Engineer: The target is a Curtobacterium protein containing the N-terminal domain of the replicative helicase inhibitor G39P, and the binder is a 75-residue minibinder.

The target sequence, possibly a single domain, is: MNKLELSKLLTTFSLVDHRNVDPETVNAWYDVLGDLDVDFAYRAGVEHFRESTDYLTAAHIVAGAMRLQKRNAADVREGQARGVVPSDWPASRALTPQLADALAADRVARSGVWIGKSWFESWDDFHEHEEQRVLAMEKAGSGAIARPAEPAAQEYLR

The starting binder is: GPVERFVEFLRRLFKVVLQQIKANAGDKEALGRILDNAEQEMLDKIDELATNDAIRASMMEKKDNMMDMFKELAR

This is the structural model for those sequences.
């Protein structure tokens, strides 16, 4: 985020707490928060106000934003495996409310199974994928095992 | 001044609305009513406290920011 976005974010949070927002405060917090996506930082602050009566600190926002970004990347991966999130949606890009709702609805409609970091529609689906993986390894002469790609660690995009 | 009194009202309102949102998690209809009522209470308070157009505009911006926080909380 840039300093203007940070100033607006802190001014908004000052409506909830007795925070003084001046240029020195913005500069100090920018050194800590400047690499964060403003949407995840905002959500982290709101989540803190929901969960805690502690005075909000930059450390709370950093920890919350990193947690939310990691959760979003996992949701993108699951949504792509379920077919409700476009396969080319960057794992770093926040799901829109529409896509998040579609994922939530599909979770209610279809349970599926998690094996490690991969979602499968059923145990039968997993066993079919495992059979195909084993056959591909035998065809390639063994040694290297293809694994489902883990999403790359999200670089800050905003 | 009137803006400071509005912010004091917003802090009290935030605590009440947060409790209402948490108590009605998953009930989209109830959450919709909570958000509509909260916005109306802020609008009524602005009408009570605003003394000129510039002060009213400042209060309206704060109201919009507070509504954004409430919507995020209710998500």
């Amino acid at each position: 985020m840039n300093k203007l976005e940070l100033s607006k974010l802190l001014t908004t949070f000052s409506l909830v707490d007795h925070r003084n927002v001046d240029p020195e405060t913005v500069n100090a917090w920018y050194d800590v928060l400047g690499d964060l996506d403003v949407d995840f930082a905002y959500r982290a602050g709101v989540e803190h106000f929901r969960e805690s009566t502690d005075y909000l600190t930059a450390a709370h926002i950093v920890a919350g934003a990193m947690r939310l970004q990691k959760r979003n990347a996992a949701d993108v991966r699951e949504g792509q495996a379920r077919g409700v999130v476009p396969s080319d949606w960057p794992a770093s890009r926040a799901l829109t409310p529409q896509l998040a709702d579609a994922l939530a609805a599909d979770r209610v409609a279809r349970s599926g199974v998690w094996i490690g970091k991969s979602w499968f529609e059923s145990w039968d689906d997993f066993h079919e994928h495992e059979e195909q993986r084993v056959l591909a390894m035998e065809k390639a002469g063994s040694g290297a095992i293809a694994r489902p790609a883990e999403p790359a660690a999200q670089e800050y995009l905003r | 001044g009137p803006v400071e009194r509005f912010v004091e009202f917003l802090r009290r309102l935030f605590k009440v609305v947060l409790q209402q949102i948490k108590a009605n998690a998953g009930d989209k209809e109830a959450l919709g009513r909570i958000l509509d009522n909260a916005e109306q209470e802020m609008l009524d308070k602005i009408d009570e406290l605003a003394t000129n157009d510039a002060i009213r505009a400042s209060m309206m911006e704060k109201k919009d920011n507070m509504m954004d926080m409430f919507k995020e909380l209710a998500r």

Where do they meet?

Analyst: The site is mostly helical. Target Thr12, Leu15, Val16, Tyr42, Val46 and Phe49 form a largely nonpolar surface, bordered by Asp17, His18, Arg43, Arg50 and Glu51. The binder faces it with helices 1 and 3. Every structure and binding outcome here is computed, with nothing measured.

Engineer: Each step mutates the best design so far, the reference. What happens with binder mutations Arg11Ser, Leu18Gln and Asp68Trp?

Analyst: In helix 1, Arg11 hydrogen-bonds to target His18 and the Asp17 backbone, while Leu18 rests against target Arg50. Asp68, in helix 3, grazes target Tyr42. Predicted affinity falls sharply, and no reliable pose emerges. Lost hydrogen bonds, poorer packing or added bulk could each be responsible.

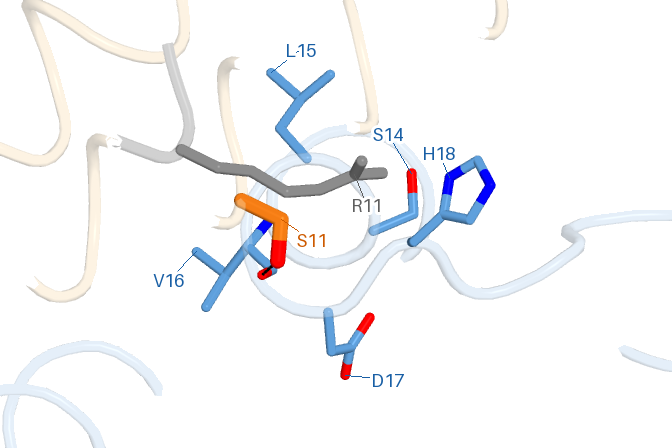
Binder Arg11Ser is shown with target residues Ser14 through His18, with the old side chain gray, the new one orange and the target blue. Only one of the repeated predictions is pictured each time, with dashes for its possible hydrogen bonds; the discussion ignores those that don't recur across predictions.

Engineer: What about Gly1Ser, Ala25Arg and Asn65Leu?

Analyst: Loop residues Gly1 and Ala25 have no lasting target contact, and Asn65 in helix 3 touches target Thr12. This variant is predicted to bind better and becomes the reference. Leu65 reaches both Thr12 and Leu15 of the target, plausibly a better match for that nonpolar patch, though its effect is not isolated. The gain comes despite Arg25 approaching the likewise positive target Arg50, which loses its hydrogen bond to the binder's Leu73 backbone.

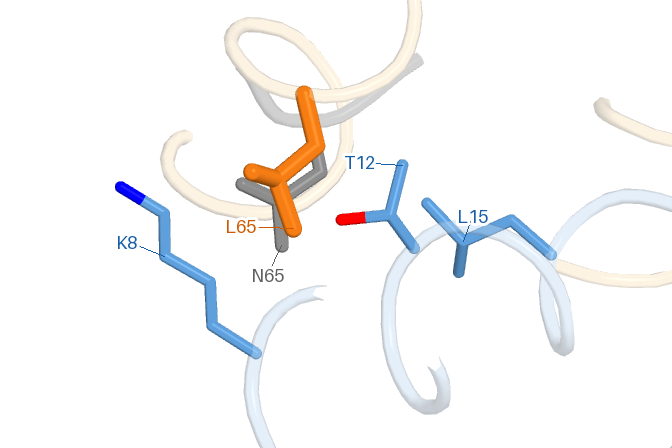
Binder Asn65Leu appears with target Lys8, Thr12 and Leu15.

Engineer: How do Leu10Trp, Leu65Met and Arg75Leu fare?

Analyst: Leu10 in helix 1 skims target Leu15, Leu65 covers target Thr12 and Leu15, and terminal Arg75 touches target Pro97 near Arg43. The combination is far inferior by the score. It cannot be placed confidently, so crowding by tryptophan is only one possible cause.

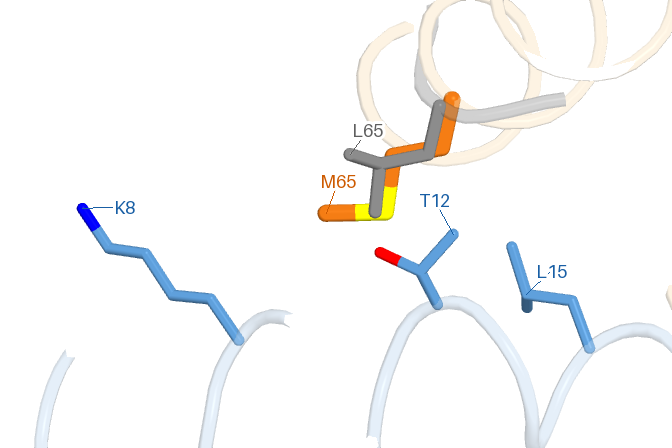
Binder Leu65Met is drawn beside target Lys8, Thr12 and Leu15.

Engineer: And Leu10Ser, Arg11Glu and Asp68Glu?

Analyst: Leu10 and Asp68 lightly touch target Leu15 and Tyr42, respectively. In this reference, Arg11 lies against target Val16 and His18, hydrogen-bonding to His18 and the Ser14 backbone. These mutations are expected to reduce affinity. Glu11 keeps only the His18 bond, probably because glutamate is shorter and cannot donate to a backbone carbonyl. New contacts, from the Glu68 backbone to target Tyr42 and from binder Val7 to target Leu15, apparently do not compensate.

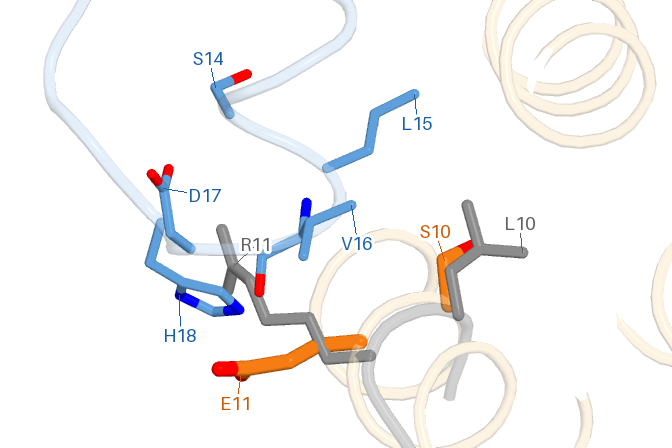
Binder Arg11Glu and Leu10Ser appear with target Ser14 through His18.

Engineer: The next step combines Lys22Gln, Lys62Ala and Glu72Gln. What follows?

Analyst: Lys22 in helix 1 hydrogen-bonds to the target's Arg50 backbone. In helix 3, Lys62 leans on target Leu15, while Glu72 meets target Tyr42 and Val46 and bonds to Arg50 through its own backbone. Binding is predicted to be much worse, with no dependable pose. Altering contacts on both helices may be too disruptive, but no single mutation can be blamed.

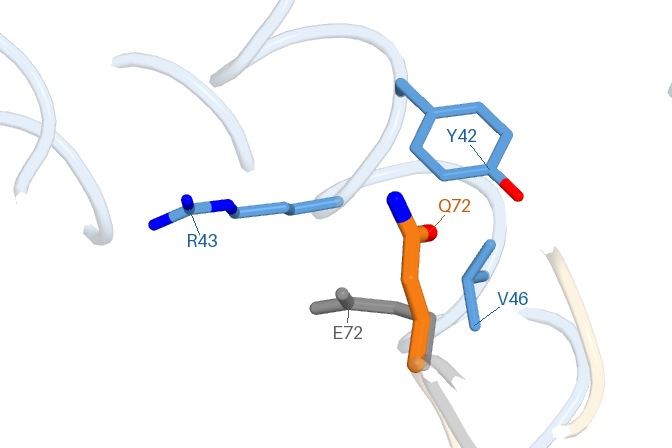
Binder Glu72Gln is overlaid on the reference pose beside target Tyr42, Arg43 and Val46.

Engineer: What does Ser58Asn do alone?

Analyst: Ser58, in helix 3, has no persistent target contact. Predicted affinity is about the same, so the reference stays. Asn58 also sits clear of the target, which probably explains the tolerance, although binder Leu65 slips away from target Thr12.

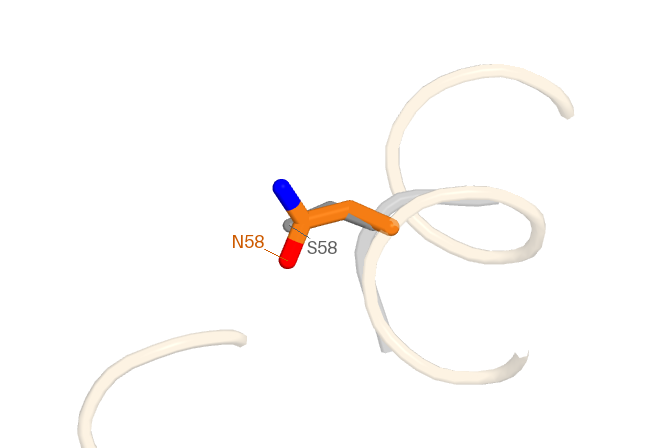
Binder Ser58Asn is shown with no target residue close enough to draw.

Engineer: How about Arg11Ile, Lys62Met and Leu73Trp?

Analyst: Arg11 hydrogen-bonds to target Ser14 and His18, Lys62 touches target Leu15, and Leu73 in helix 3 lies against target Val46 and Arg50. A large drop in affinity is predicted, and the pose is uncertain. Isoleucine cannot reproduce arginine's side-chain hydrogen bonds, and tryptophan may be too large for position 73.

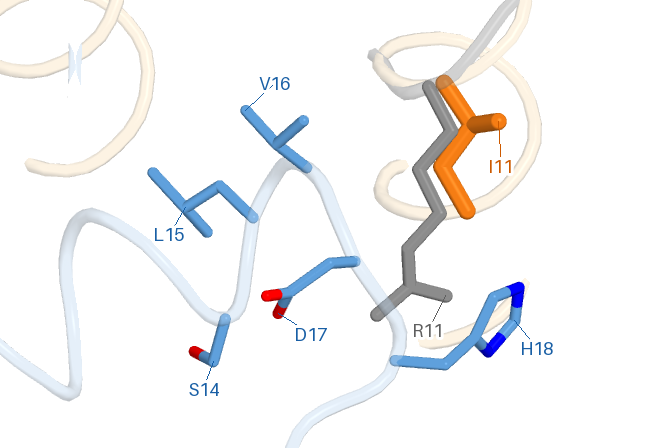
Binder Arg11Ile is overlaid on the reference pose beside target Ser14 through His18.

Engineer: And Arg75Pro?

Analyst: Arg75 touches target Pro97 while sitting near the positive target Arg43. The variant is predicted to bind worse. Pro75 makes no stable contact, and binder Leu65 leaves target Thr12. Lost packing may outweigh the better electrostatics, as binder Glu72 gains a salt bridge to target Arg43 and binder Arg25 is no longer close to target Arg50.

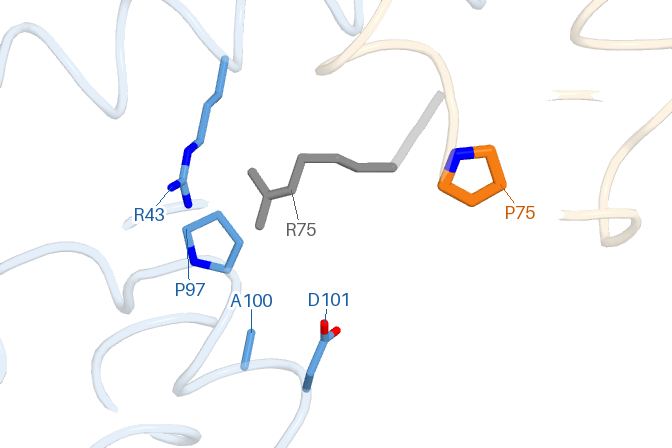
Binder Arg75Pro appears with target Arg43, Pro97, Ala100 and Asp101.

Engineer: What comes of Met69Tyr?

Analyst: Met69, in helix 3, nestles among target Thr12, Val16 and Tyr42, with its backbone hydrogen-bonded to Tyr42. This mutation alone is expected to reduce affinity greatly, and no convincing pose remains. The likely reason is that a space suited to flexible methionine cannot take a rigid ring with a polar tip.

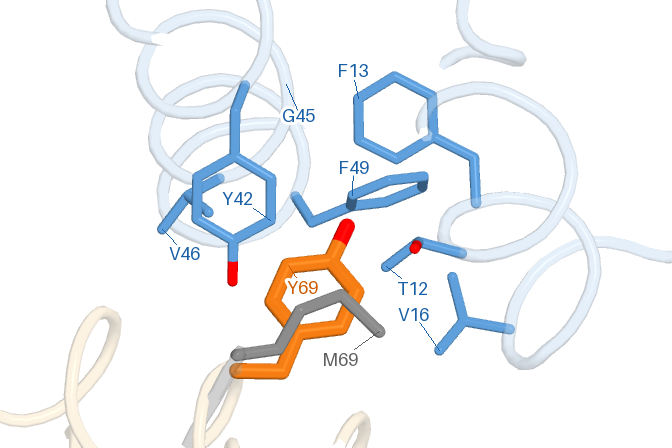
Binder Met69Tyr is drawn among target residues including Thr12, Phe13, Val16, Tyr42 and Val46.

Engineer: What about Asp27Asn, Ala54Glu and Leu73Ala?

Analyst: Asp27 in a loop and Ala54 in helix 3 lack regular target contacts, whereas Leu73 touches target Val46 and Arg50. Predicted affinity rises, and all three mutations enter the reference. The Ala73 backbone bonds to target Arg50 in place of Glu72's. Binder Arg11 adds a bond to the target's Leu15 backbone, Leu18 reaches target Phe49, and Lys22 trades its Arg50 bond for a salt bridge with target Glu51, although Leu65 loses target Thr12. A smaller residue at 73 may let the helices settle more favorably, but the other mutations could contribute.

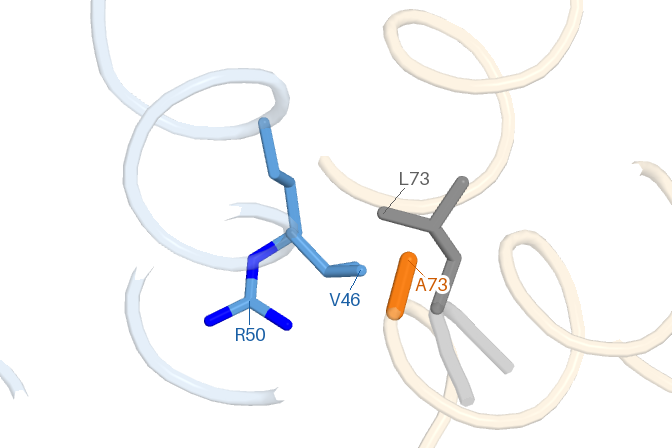
Binder Leu73Ala is shown beside target Val46 and Arg50.

Engineer: How do Arg11His, Leu18Gln and Met69Ile compare?

Analyst: Arg11 bonds to target Ser14, Leu15 and His18, Leu18 meets target Phe49 and Arg50, and Met69 now contacts target Thr12, Phe13, Tyr42 and Val46. By the score, this variant is far inferior, and its placement is unreliable. Histidine's shorter reach, glutamine's polarity and isoleucine's branching are all plausible causes.

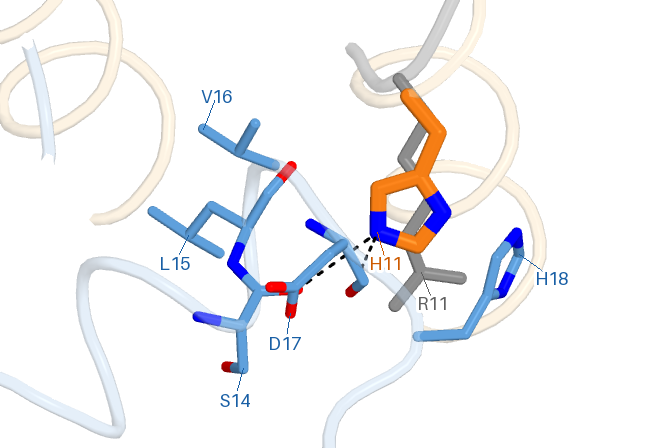
Binder Arg11His appears with target Ser14 through His18.

Engineer: What does Gln19Glu do?

Analyst: Gln19 is in helix 1 but has no consistent partner on the target. Predicted affinity is essentially unchanged, and the mutation is not kept. Glu19 finds no partner either, so its charge probably matters little.

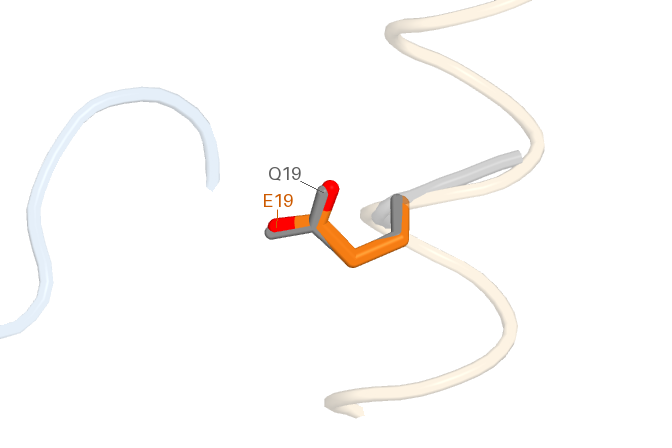
Binder Gln19Glu is shown with no target residue within drawing range.

Engineer: And Met60Glu?

Analyst: Met60, in helix 3, does not steadily engage the target. The variant is predicted to bind about as well, leaving the reference in place. Glu60 also stays out of the interface, presumably why such different chemistry is tolerated.

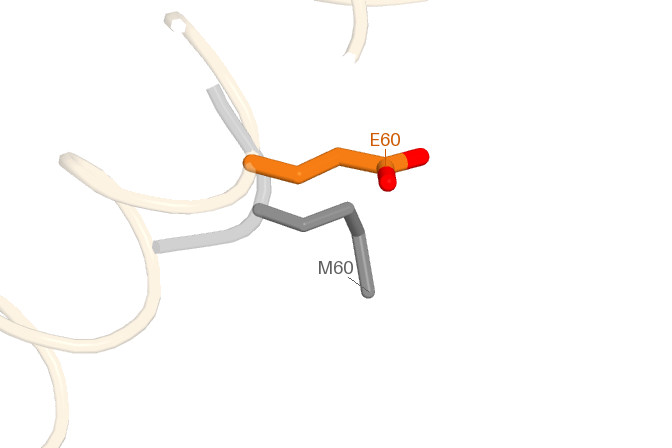
Binder Met60Glu appears without any nearby target residue.

Engineer: What happens with Arg11Leu, Arg25Glu and Ala73Asp?

Analyst: Arg11 bonds to target His18 and the nearby backbone. Arg25 now forms a salt bridge with target Glu51, near Arg50, and the Ala73 backbone bonds to that Arg50. Predicted affinity falls steeply, with no trustworthy pose. Leucine has no side-chain donors, Glu25 may repel target Glu51, and aspartate may suit the surface near target Val46 poorly.

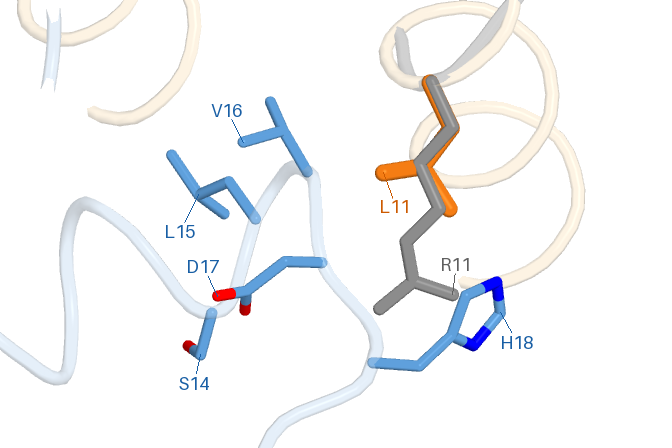
Binder Arg11Leu is overlaid on the reference pose beside target Ser14 through His18.

Engineer: How does Leu18Met fare?

Analyst: Leu18 sits against target Phe49 and Arg50. The mutation is expected to enhance affinity and joins the reference. Met18 keeps both partners, and binder Lys22 now rests against target Glu51. An unbranched, flexible chain may fit this surface more closely.

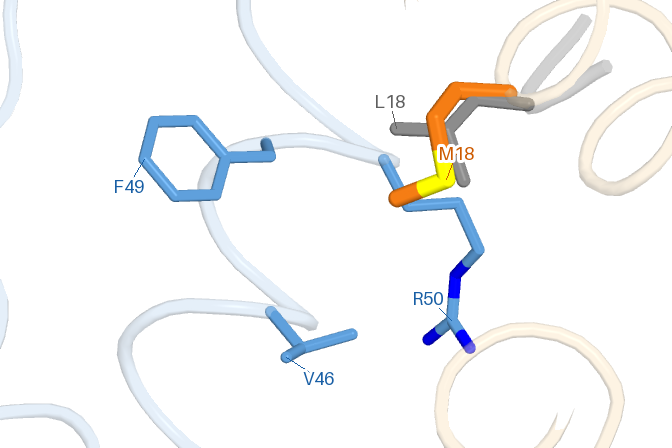
Binder Leu18Met is drawn with target Val46, Phe49 and Arg50.

Engineer: And Met18Leu, Arg25Ala and Leu65Ala?

Analyst: Met18 contacts target Phe49 and Arg50, Arg25 pairs with target Glu51, and Leu65 covers target Leu15. This design is predicted to bind worse. Leu18 keeps the same partners, but Ala25 loses the salt bridge, Ala65 only brushes the target, and Lys22 stops packing against target Glu51. Undoing the previous step probably costs something, and the alanines may add to the loss.

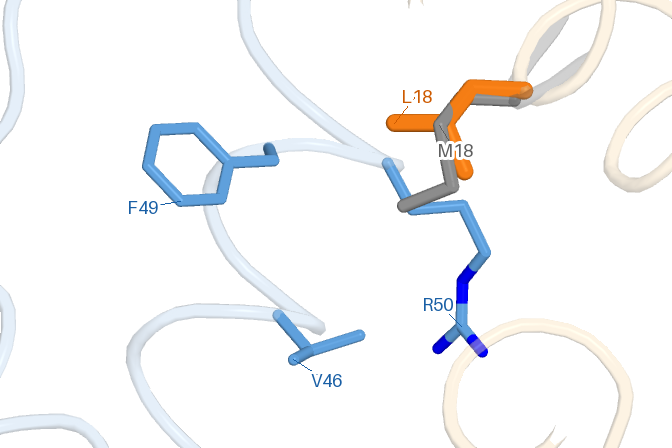
Binder Met18Leu is drawn with target Val46, Phe49 and Arg50.

Engineer: What about Lys62Phe, Leu65Ser and Asp68Val?

Analyst: Lys62 and Leu65 both lie against target Leu15, and Asp68 just reaches target Tyr42. The set is expected to reduce affinity severely and yields no credible pose. Serine may supply too little nonpolar surface, and phenylalanine may crowd the patch, but their effects cannot be separated.

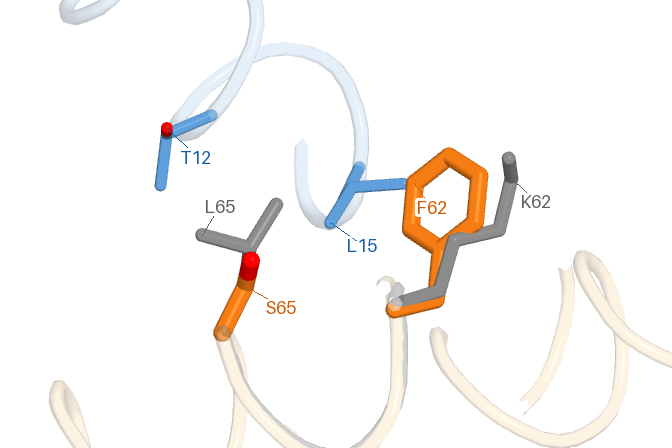
Binder Leu65Ser and Lys62Phe are overlaid on the reference pose beside target Thr12 and Leu15.

Engineer: Which design is best overall?

Analyst: It is the reference carrying Gly1Ser, Leu18Met, Ala25Arg, Asp27Asn, Ala54Glu, Asn65Leu and Leu73Ala. It is predicted to bind far better than the start, with a confidently modelled interface.

Its sequence is: SPVERFVEFLRRLFKVVMQQIKANRGNKEALGRILDNAEQEMLDKIDELATNDEIRASMMEKKDLMMDMFKEAAR

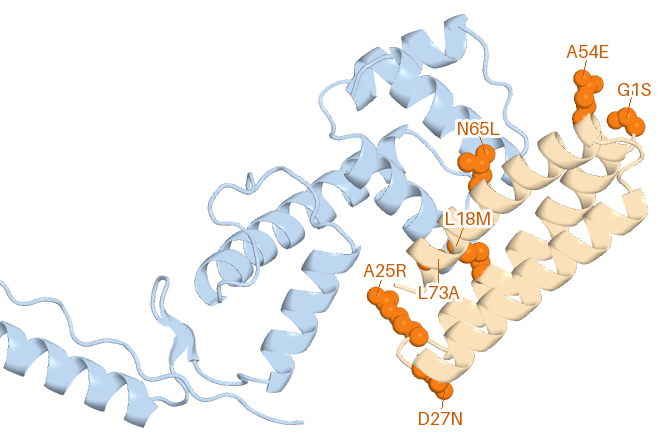
The final complex shows the target in pale blue and the binder in pale orange, with side chains that differ from the start as orange spheres.

Engineer: What does this target want from a binder?

Analyst: The predictions favor a nonpolar center with polar contacts around it. Binder Phe14, Met18, Met66 and Met69 cover the surface around target Val16, Tyr42, Val46 and Phe49, while binder Lys62 and Leu65 cover target Leu15. Single mutations support flexible methionine over leucine at 18 and over tyrosine at 69.

At the edges, the favored design uses Arg11 to reach target His18 and the nearby backbone, Arg25 and Lys22 to meet target Glu51, Glu72 to pair with target Arg43, and Arg75 to touch target Pro97. Alanine appears sufficient at 73, where the backbone bonds to target Arg50.

The predictions argue against tyrosine at 69 and proline at 75. With less certainty, because those mutations come in groups, they disfavor replacing Arg11, putting glutamine at 18, shrinking Leu65, or placing a bulky or acidic residue at 73.